User: A lysine on one of this target's helices lies in a site otherwise rich in acidic and aromatic side chains. The target is the divalent-cation tolerance protein CutA from a candidate division SR1 bacterium, and the binder is a nanobody.

Target: MKILLTTYPNEAVKLRQLLTTLLKKKLIACANVMNYGKSYFLREGKIAKEEEKIILMKFPAAKEQELMSLIKELHPYDIPELIVLKPESIDNDYLKRGKEVTSE

Starting nanobody: EVQLVESGGGLVQPGGSLRLSCTASGMEFSKPQMGWYRQAPGNQRELAATIVNKIMVEYADSVKGRFTISRDKNTVYLQMNSLKPEDTAVYYCHLGNYPRYSDKNEYWGQGTQVTVSS

Structure prediction before any mutation:
């Protein structure tokens, strides 16, 4: 089980469509959406500030390549933030549930 | 230079259908959002429909079930069925993007008149 960290524009309907697709394809076990994110970064040499959503997706490690490929296709940003995190440990009951919901 | 060329407007009776099209040229966007906004006289411009890709589509509540947006590369279509007098407006093609590392841009067509009248 791994975690994908990404951000998303404040487009609730489009985000729901993306997450629903990923869940129906069993590519992720769940997603946490954190509203009210502020991002600071450089855009063309200047500091940009954007309000956006922060998203954590939990997914089976075996599906990483398929998930990443589909998210890169469907994510609205030109260069989306896609950071894979490997948990040091996962509670066994939670891990079992995550495997069940992403199984064929 | 980005140019948006709209077509397909006209006069139609209530219950009729029209298909709008809009072709974007002049610059290639990696992930453009395209869509249609409409403006009746005396009103603000409002969303009718937008599309980013095969799964990211949004409609105004007033047109859901009657309008269908679709896209083929740089051309966006709006199939308008079961037209009502309340759909009478100038329909504007819209192109925008979601850049993270460049400036946000949006472009508007000149508009095409849709009139629904008995």
């Amino acid at each position: 089980m791994k975690i994908l960290l990404t951000t998303y524009p404040n487009e609730a309907v489009k985000l729901r469509q993306l997450l629903t697709t990923l869940l129906k394809k069993k590519l992720i076990a769940c997603a946490n959406v954190m509203n009210y994110g502020k991002s600071y970064f450089l855009r063309e040499g200047k500091i940009a500030k954007e309000e956006e959503k922060i998203i954590l997706m939990k997914f089976p490690a075996a599906k990483e390549q398929e998930l990443m490929s589909l998210i890169k296709e469907l994510h609205p940003y030109d260069i989306p933030e896609l950071i894979v995190l490997k948990p040091e440990s996962i509670d066994n009951d939670y891990l079992k549930r995550g495997k069940e919901v992403t199984s064929e | 230079e980005v140019q948006l060329v709209e077509s397909g407007g006209g006069l139609v009776q209530p219950g009729g259908s029209l298909r709008l099209s809009c072709t974007a040229s002049g610059m290639e966007f990696s992930k453009p959002q395209m869509g249609w906004y409409r403006q009746a006289p005396g009103n603000q411009r409002e969303l009718a429909a937008t599309i980013v890709n095969k799964i990211m589509v949004e409609y105004a509540d007033s047109v859901k079930g009657r309008f269908t947006i679709s896209r083929d590369k740089n051309t966006v279509y709006l199939q308008m069925n079961s037209l009502k007098p309340e759909d009478t407006a100038v329909y504007y093609c819209h192109l925008g993007n979601y850049p993270r590392y460049s400036d946000k841009n949006e472009y508007w067509g000149q508009g095409t008149q849709v009139t629904v009248s008995s």

How do they meet?

Expert: All structures and binding effects here come from computation, not measurement. Numbering is sequential along each chain, with no antibody scheme. That lysine is the target's K14. The binder's CDR2 lies against it and the target's T21 and L74, CDR1 meets the backbone around the target's H75, and CDR3 reaches the target's F41 and Y77 to I79.

User: What does I to V at position 55 of the binder's CDR2 do?

Expert: It is predicted to stabilize the complex and is kept. Valine retains isoleucine's contacts with the target's T21 and L74 and adds Q17, although the binder's M56 leaves the target's L18. The shorter branched side chain may fit these helices more snugly.

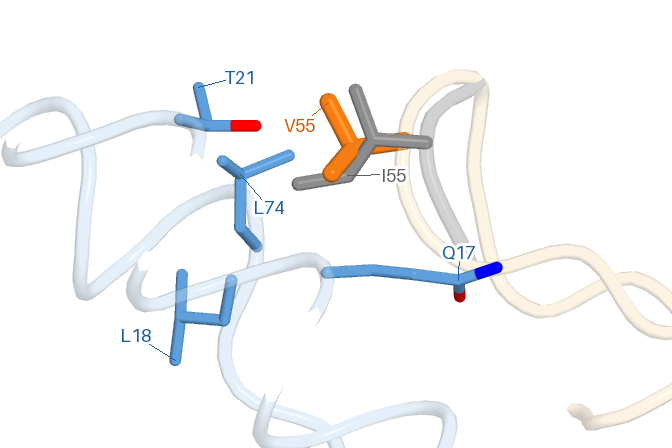
I to V at position 55 beside Q17, L18, T21 and L74, with the old side chain gray, the new orange and target residues blue. In every panel, a dashed line is a polar contact in that particular model; only those that persist from model to model count as bonds in the text.

User: And S to K at position 30 and Q to E at 33 in CDR1, with Y to G at 101 in CDR3?

Expert: The predicted effect is about neutral, so the best design so far stands. The new lysine hydrogen-bonds to the target's D78 backbone, and the glutamate pairs with K14, though near the like-charged E11. Glycine gives up tyrosine's contacts with the target's F41 and I79, and the pose shifts. Gains and losses may cancel.

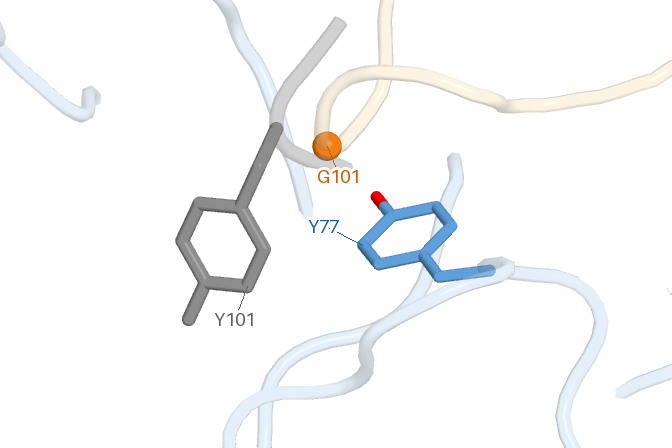
Y to G at position 101 near the target's Y77, with the old binder laid onto the new pose.

User: What about Q to M at position 33 with P to G at 99, in CDR3?

Expert: That is a large predicted loss, with no reliable placement of the binder. Glutamine only grazed the target's K14, and proline its R43 and D78, so contacts explain little. Glycine might make the loop too flexible.

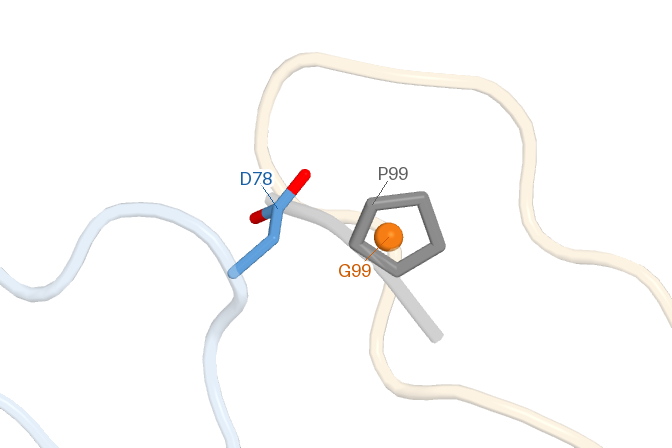
P to G at position 99 near the target's D78.

User: How about M to V at position 56 in CDR2, with G to K at 96 and Y to F at 98 in CDR3?

Expert: This variant scores below the best design so far, and its pose is uncertain. Methionine lay against the target's Y8, K14 and L74, whereas glycine had no steady contact and tyrosine, in that design, just brushed Y77. No single change can be blamed.

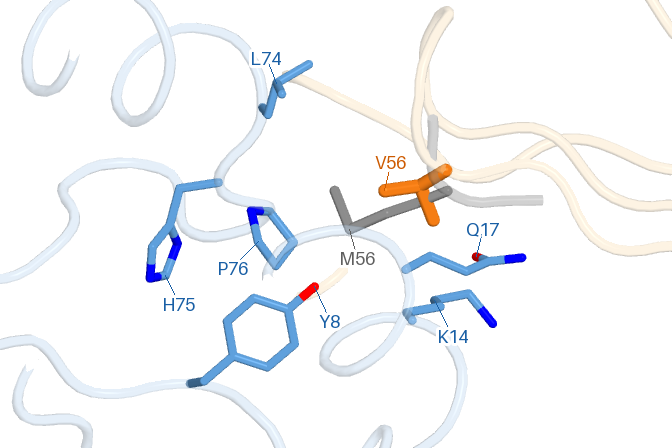
M to V at position 56 near the target's Y8, K14 and L74.

User: N to D at position 53 in CDR2, and K to Y at 104 in CDR3?

Expert: The pair is expected to hurt badly, and no trustworthy pose emerges. Asparagine hydrogen-bonded to the target's L74 backbone, and lysine formed a salt bridge with its E50. Aspartate cannot donate that bond and tyrosine lacks the charge, so either could matter.

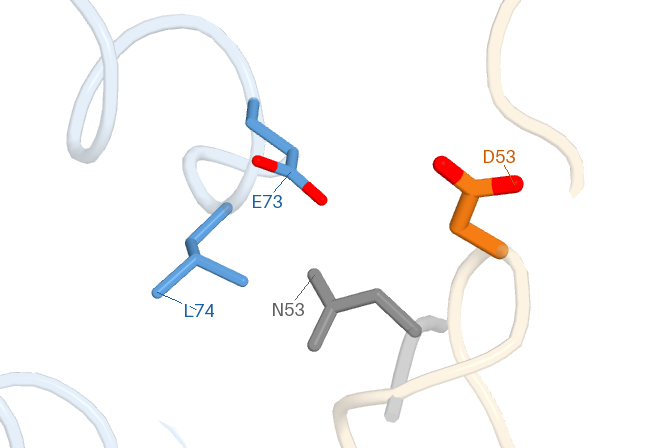
N to D at position 53 beside the target's E73 and L74.

User: T to N at position 50 in CDR2, with Y to N at 101?

Expert: This is computed to be unfavorable, with the binder's placement left in doubt. Threonine scarcely reached the target's K14, while tyrosine rested against its F41 and I79. Losing the ring may contribute, though the earlier glycine variant lost it and held level.

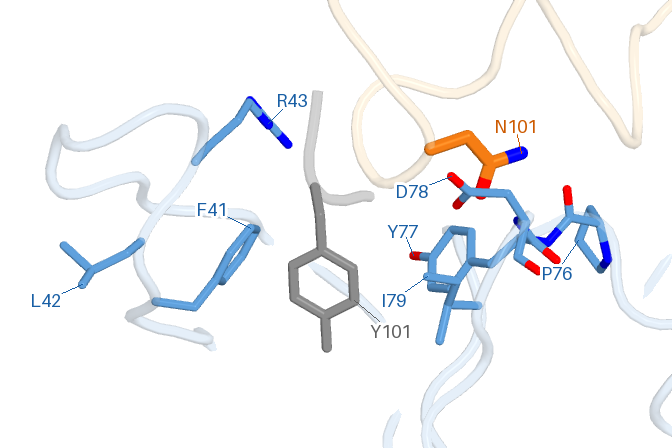
Y to N at position 101 near the target's F41 and I79, with the variant laid onto the earlier pose.

User: What if V to L at position 52, in CDR2, joins M to V at 56 and Y to F at 98?

Expert: The trio is a predicted gain and becomes the best design so far. Phenylalanine lies against the target's E11, K14 and P76, where tyrosine made little contact. Leucine keeps P76 but leaves K14, valine keeps only K14, and the binder's Q33 gains a hydrogen bond to that lysine.

Two of these changes appeared in the variant with lysine at 96, so either that lysine was harmful or leucine is helpful.

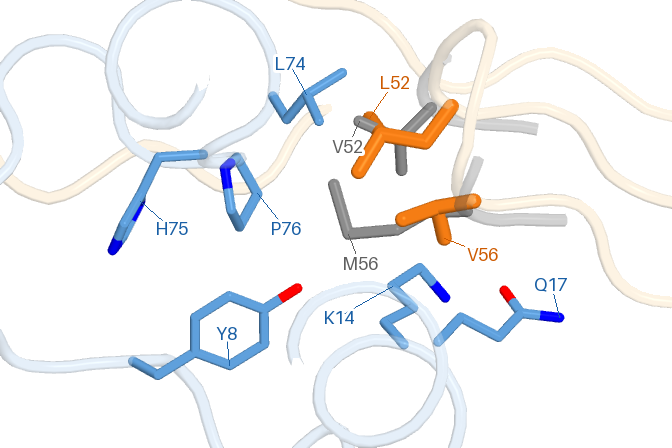
M to V at position 56 and V to L at 52 near the target's K14, L74 and P76.

User: Q to E at position 33, with P to Y at 99?

Expert: These are expected to help, and both are carried forward. A hydrogen bond to the target's K14 becomes a salt bridge, and tyrosine leans against the target's D78, which proline only skimmed. Charge pairing and added surface plausibly both contribute.

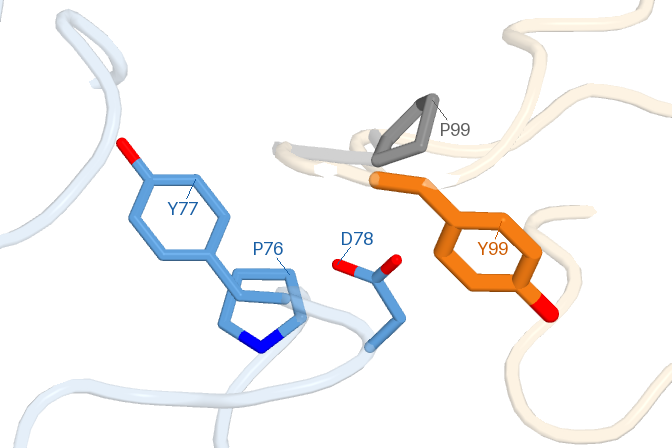
P to Y at position 99 beside the target's P76, Y77 and D78.

User: V to G at position 55 and V to I at 57, both in CDR2?

Expert: They are predicted to destabilize the complex greatly, leaving no dependable pose. Glycine has no side chain to cover the target's T21 and L74. Position 57 bonded to the target's Q17 through its backbone, which isoleucine also offers, so glycine is the likelier cause.

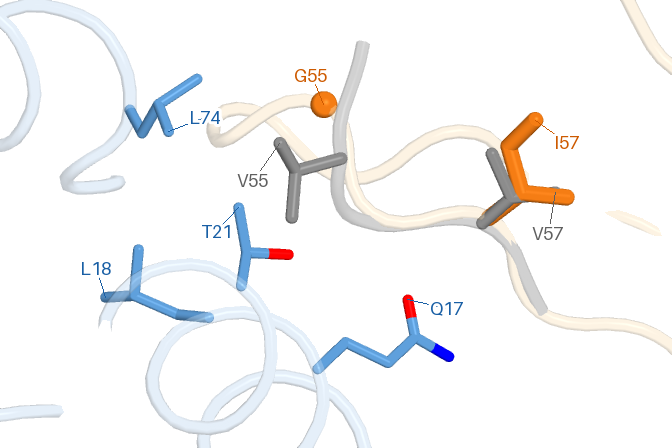
V to G at position 55 and V to I at 57 near the target's Q17, T21 and L74, with the variant laid onto the earlier pose.

User: And V to I at position 57 with R to H at 100, in CDR3?

Expert: This scores far below the best design so far. Isoleucine preserves the bond to the target's Q17. Arginine touched the target's F41 and Y77, made backbone hydrogen bonds to R43 and D78, and formed a salt bridge with E52. Histidine retains only Y77, which points to position 100.

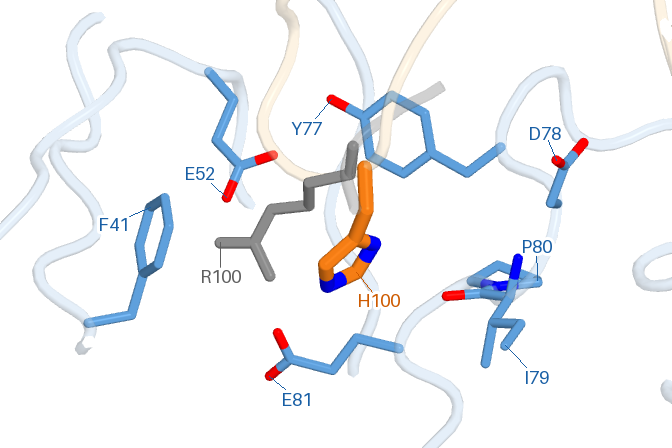
R to H at position 100 among the target's F41, E52, Y77 and D78.

User: N to W at position 53, with Y to N at 99 and D to Y at 103 in CDR3?

Expert: The set is computed to be strongly unfavorable, and the pose is unresolved. It replaces the asparagine bonded to the target's L74 and the ring against its D78. Removing aspartate's charge near the target's E44 might bring relief, but any benefit is hidden.

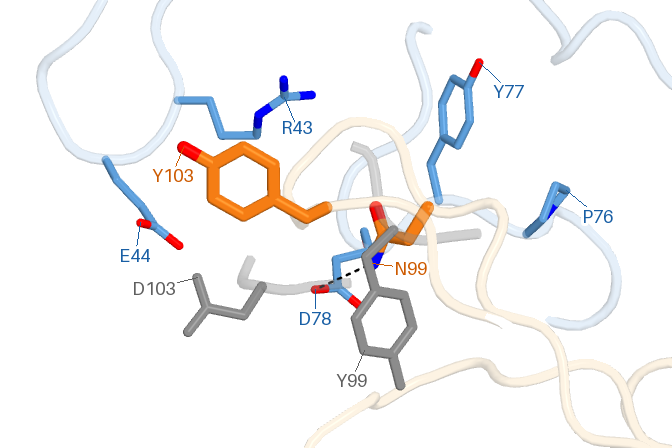
Y to N at position 99 and D to Y at 103 near the target's R43, E44 and D78.

User: L to H at position 52, Y to F at 101 and K to L at 104?

Expert: A large loss is predicted, without a credible arrangement of the chains. Histidine puts a polar ring where leucine met the target's K14 and P76, and the new leucine cannot pair with its E50. Phenylalanine removes only a hydroxyl and seems mildest, but is not tested alone.

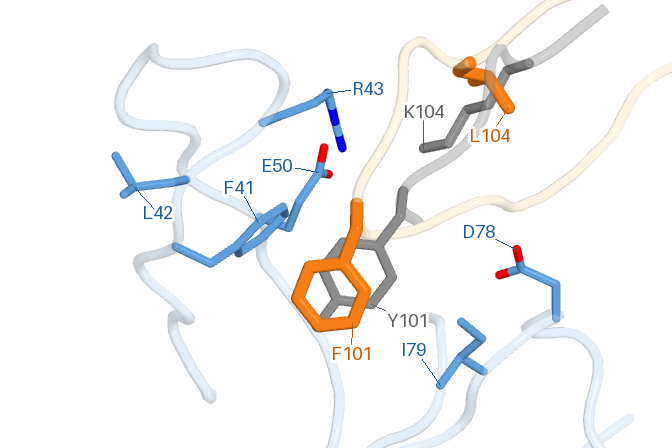
Y to F at position 101 and K to L at 104 near the target's F41, E50 and I79.

User: R to D at position 100 alone?

Expert: It is predicted to destabilize the complex severely, and the binder finds no convincing position. Aspartate is too short to span the target's F41 and Y77 as arginine did, and its negative charge would likely repel the target's E52 and D78.

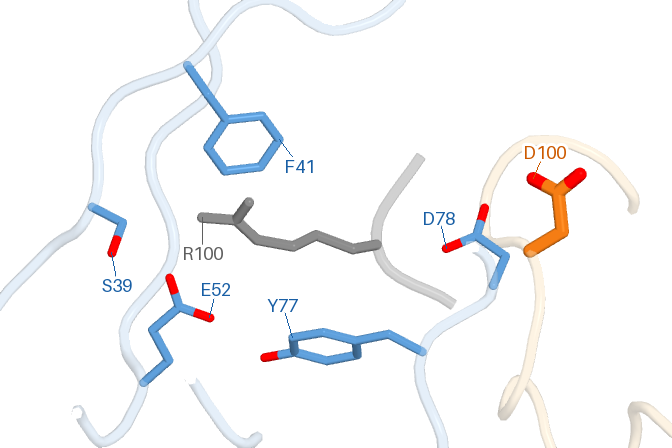
R to D at position 100 near the target's F41, E52 and D78, with the variant laid onto the earlier pose.

User: N to T at position 53, with Y to R at 101?

Expert: Together they are expected to hurt greatly, with no settled pose. Threonine may fall short of the target's L74 backbone, and arginine replaces a ring nestled against the target's F41, D78 and I79. Their effects cannot be separated.

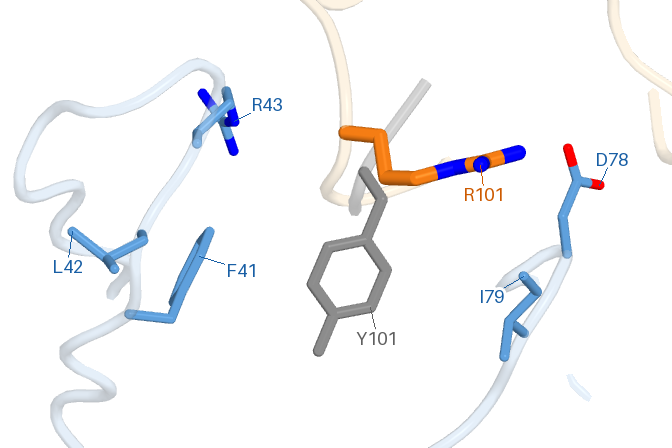
Y to R at position 101 near the target's F41, D78 and I79.

User: R to H at position 100 by itself?

Expert: That is a large predicted loss. Histidine touches the target's Y77 and hydrogen-bonds to E52, but loses the salt bridge, F41 and the backbone bonds. The binder's Y99 and Y101 also leave the target's D78. Arginine's reach and charge appear to anchor the loop, and this change could account for the earlier loss alongside isoleucine.

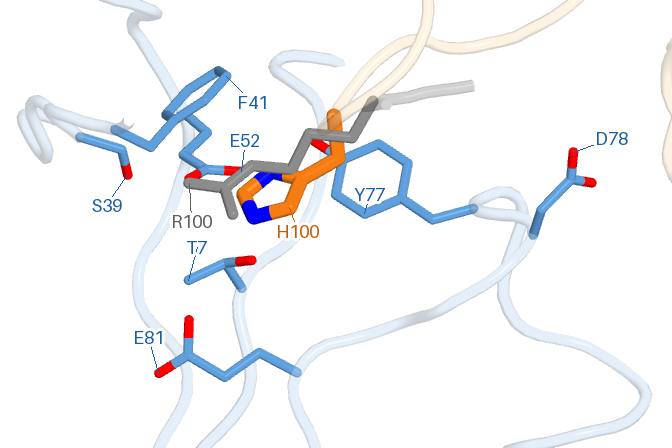
R to H at position 100 among the target's F41, E52 and Y77.

User: L to I at position 52, F to Y at 98 and K to R at 104?

Expert: The variant scores below the best design so far. Tyrosine adds the target's P9 and a hydrogen bond to E11, but isoleucine loses P76. Arginine keeps the salt bridge to the target's E50 while approaching its positive R43, and the binder's K54 parts from the target's E73. These costs may outweigh the new bond.

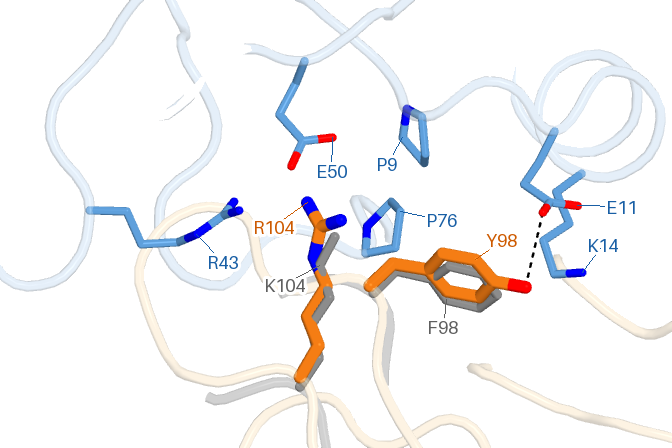
F to Y at position 98 and K to R at 104 near the target's E11, K14, R43 and E50.

User: V to F at position 55, V to L at 56 and F to S at 98?

Expert: This is computed to be highly unfavorable. The larger CDR2 side chains add contacts with the target's K25, Q17 and L18, yet the binder's K54 loses the target's E73 and L74. Serine trades the ring's contacts with the target's E11, K14 and P76 for a hydrogen bond to E11. Crowding or the missing ring could be responsible.

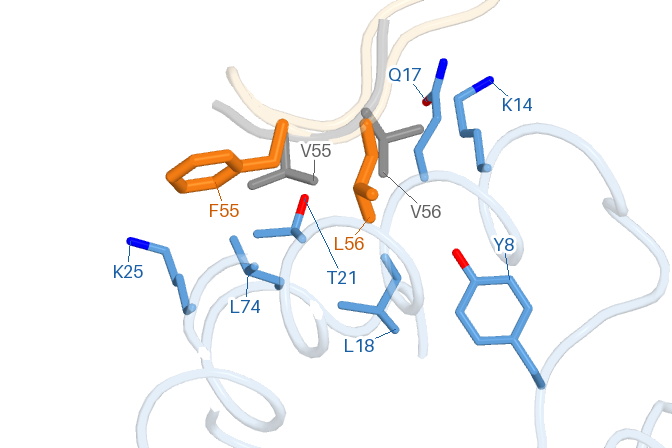
V to F at position 55 and V to L at 56 near the target's L18, T21, K25 and L74.

User: R to H at position 100, with S to G at 102 in CDR3?

Expert: The pair scores far below the best design so far. Neither new residue holds the target steadily, so arginine's network and serine's hydrogen bonds to the target's D78 disappear. Histidine alone was already costly, leaving glycine's share unclear.

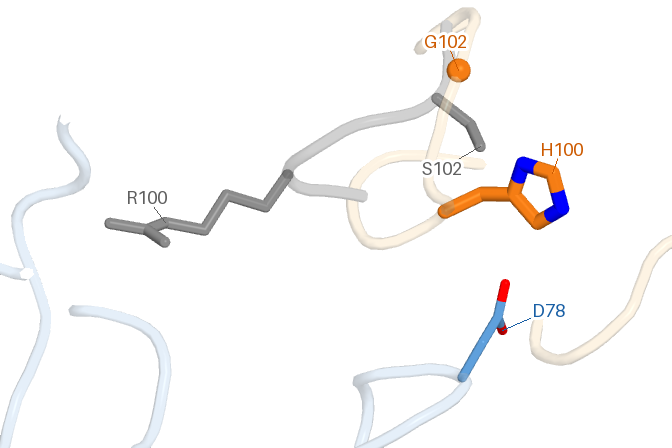
R to H at position 100 and S to G at 102 near the target's D78, with the old binder laid onto the new pose.

User: Which design is best overall?

Expert: The one carrying E33, L52, V55, V56, F98 and Y99. It scores far above the start, with moderate confidence in its predicted interface.

Final nanobody: EVQLVESGGGLVQPGGSLRLSCTASGMEFSKPEMGWYRQAPGNQRELAATILNKVVVEYADSVKGRFTISRDKNTVYLQMNSLKPEDTAVYYCHLGNFYRYSDKNEYWGQGTQVTVSS

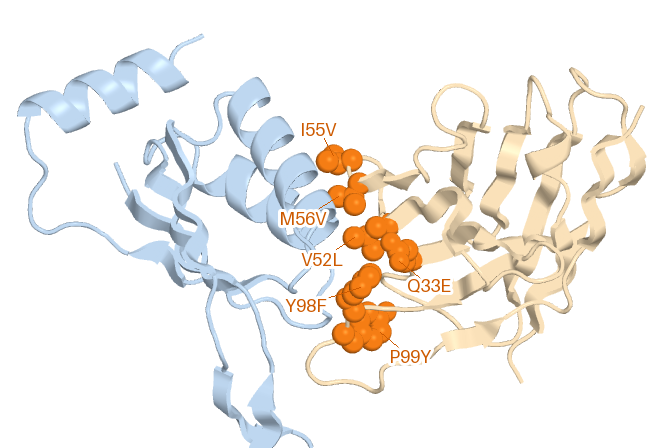
The final complex, target pale blue and binder pale orange, with side chains that differ from the start as orange spheres.

User: What does this target want from a binder?

Expert: The predictions most clearly favor arginine at binder position 100, long enough to lie along the target's F41 and Y77 and charged to pair with E52. They also favor compact valine at 55, against the target's T21 and L74.

Evidence from combined changes favors nonpolar L52, V56 and F98 around the target's K14 and P76, acidic E33 paired with K14, and aromatic Y99 against D78. The best design also retains the binder's K31 and N53, which bond to the target's backbone, Y101 against the target's F41 and I79, and K104 opposite its E50.

The predictions argue against histidine or aspartate at 100 and, less directly, against glycine or a bulky ring at 55, serine at 98 and replacing the asparagine at 53.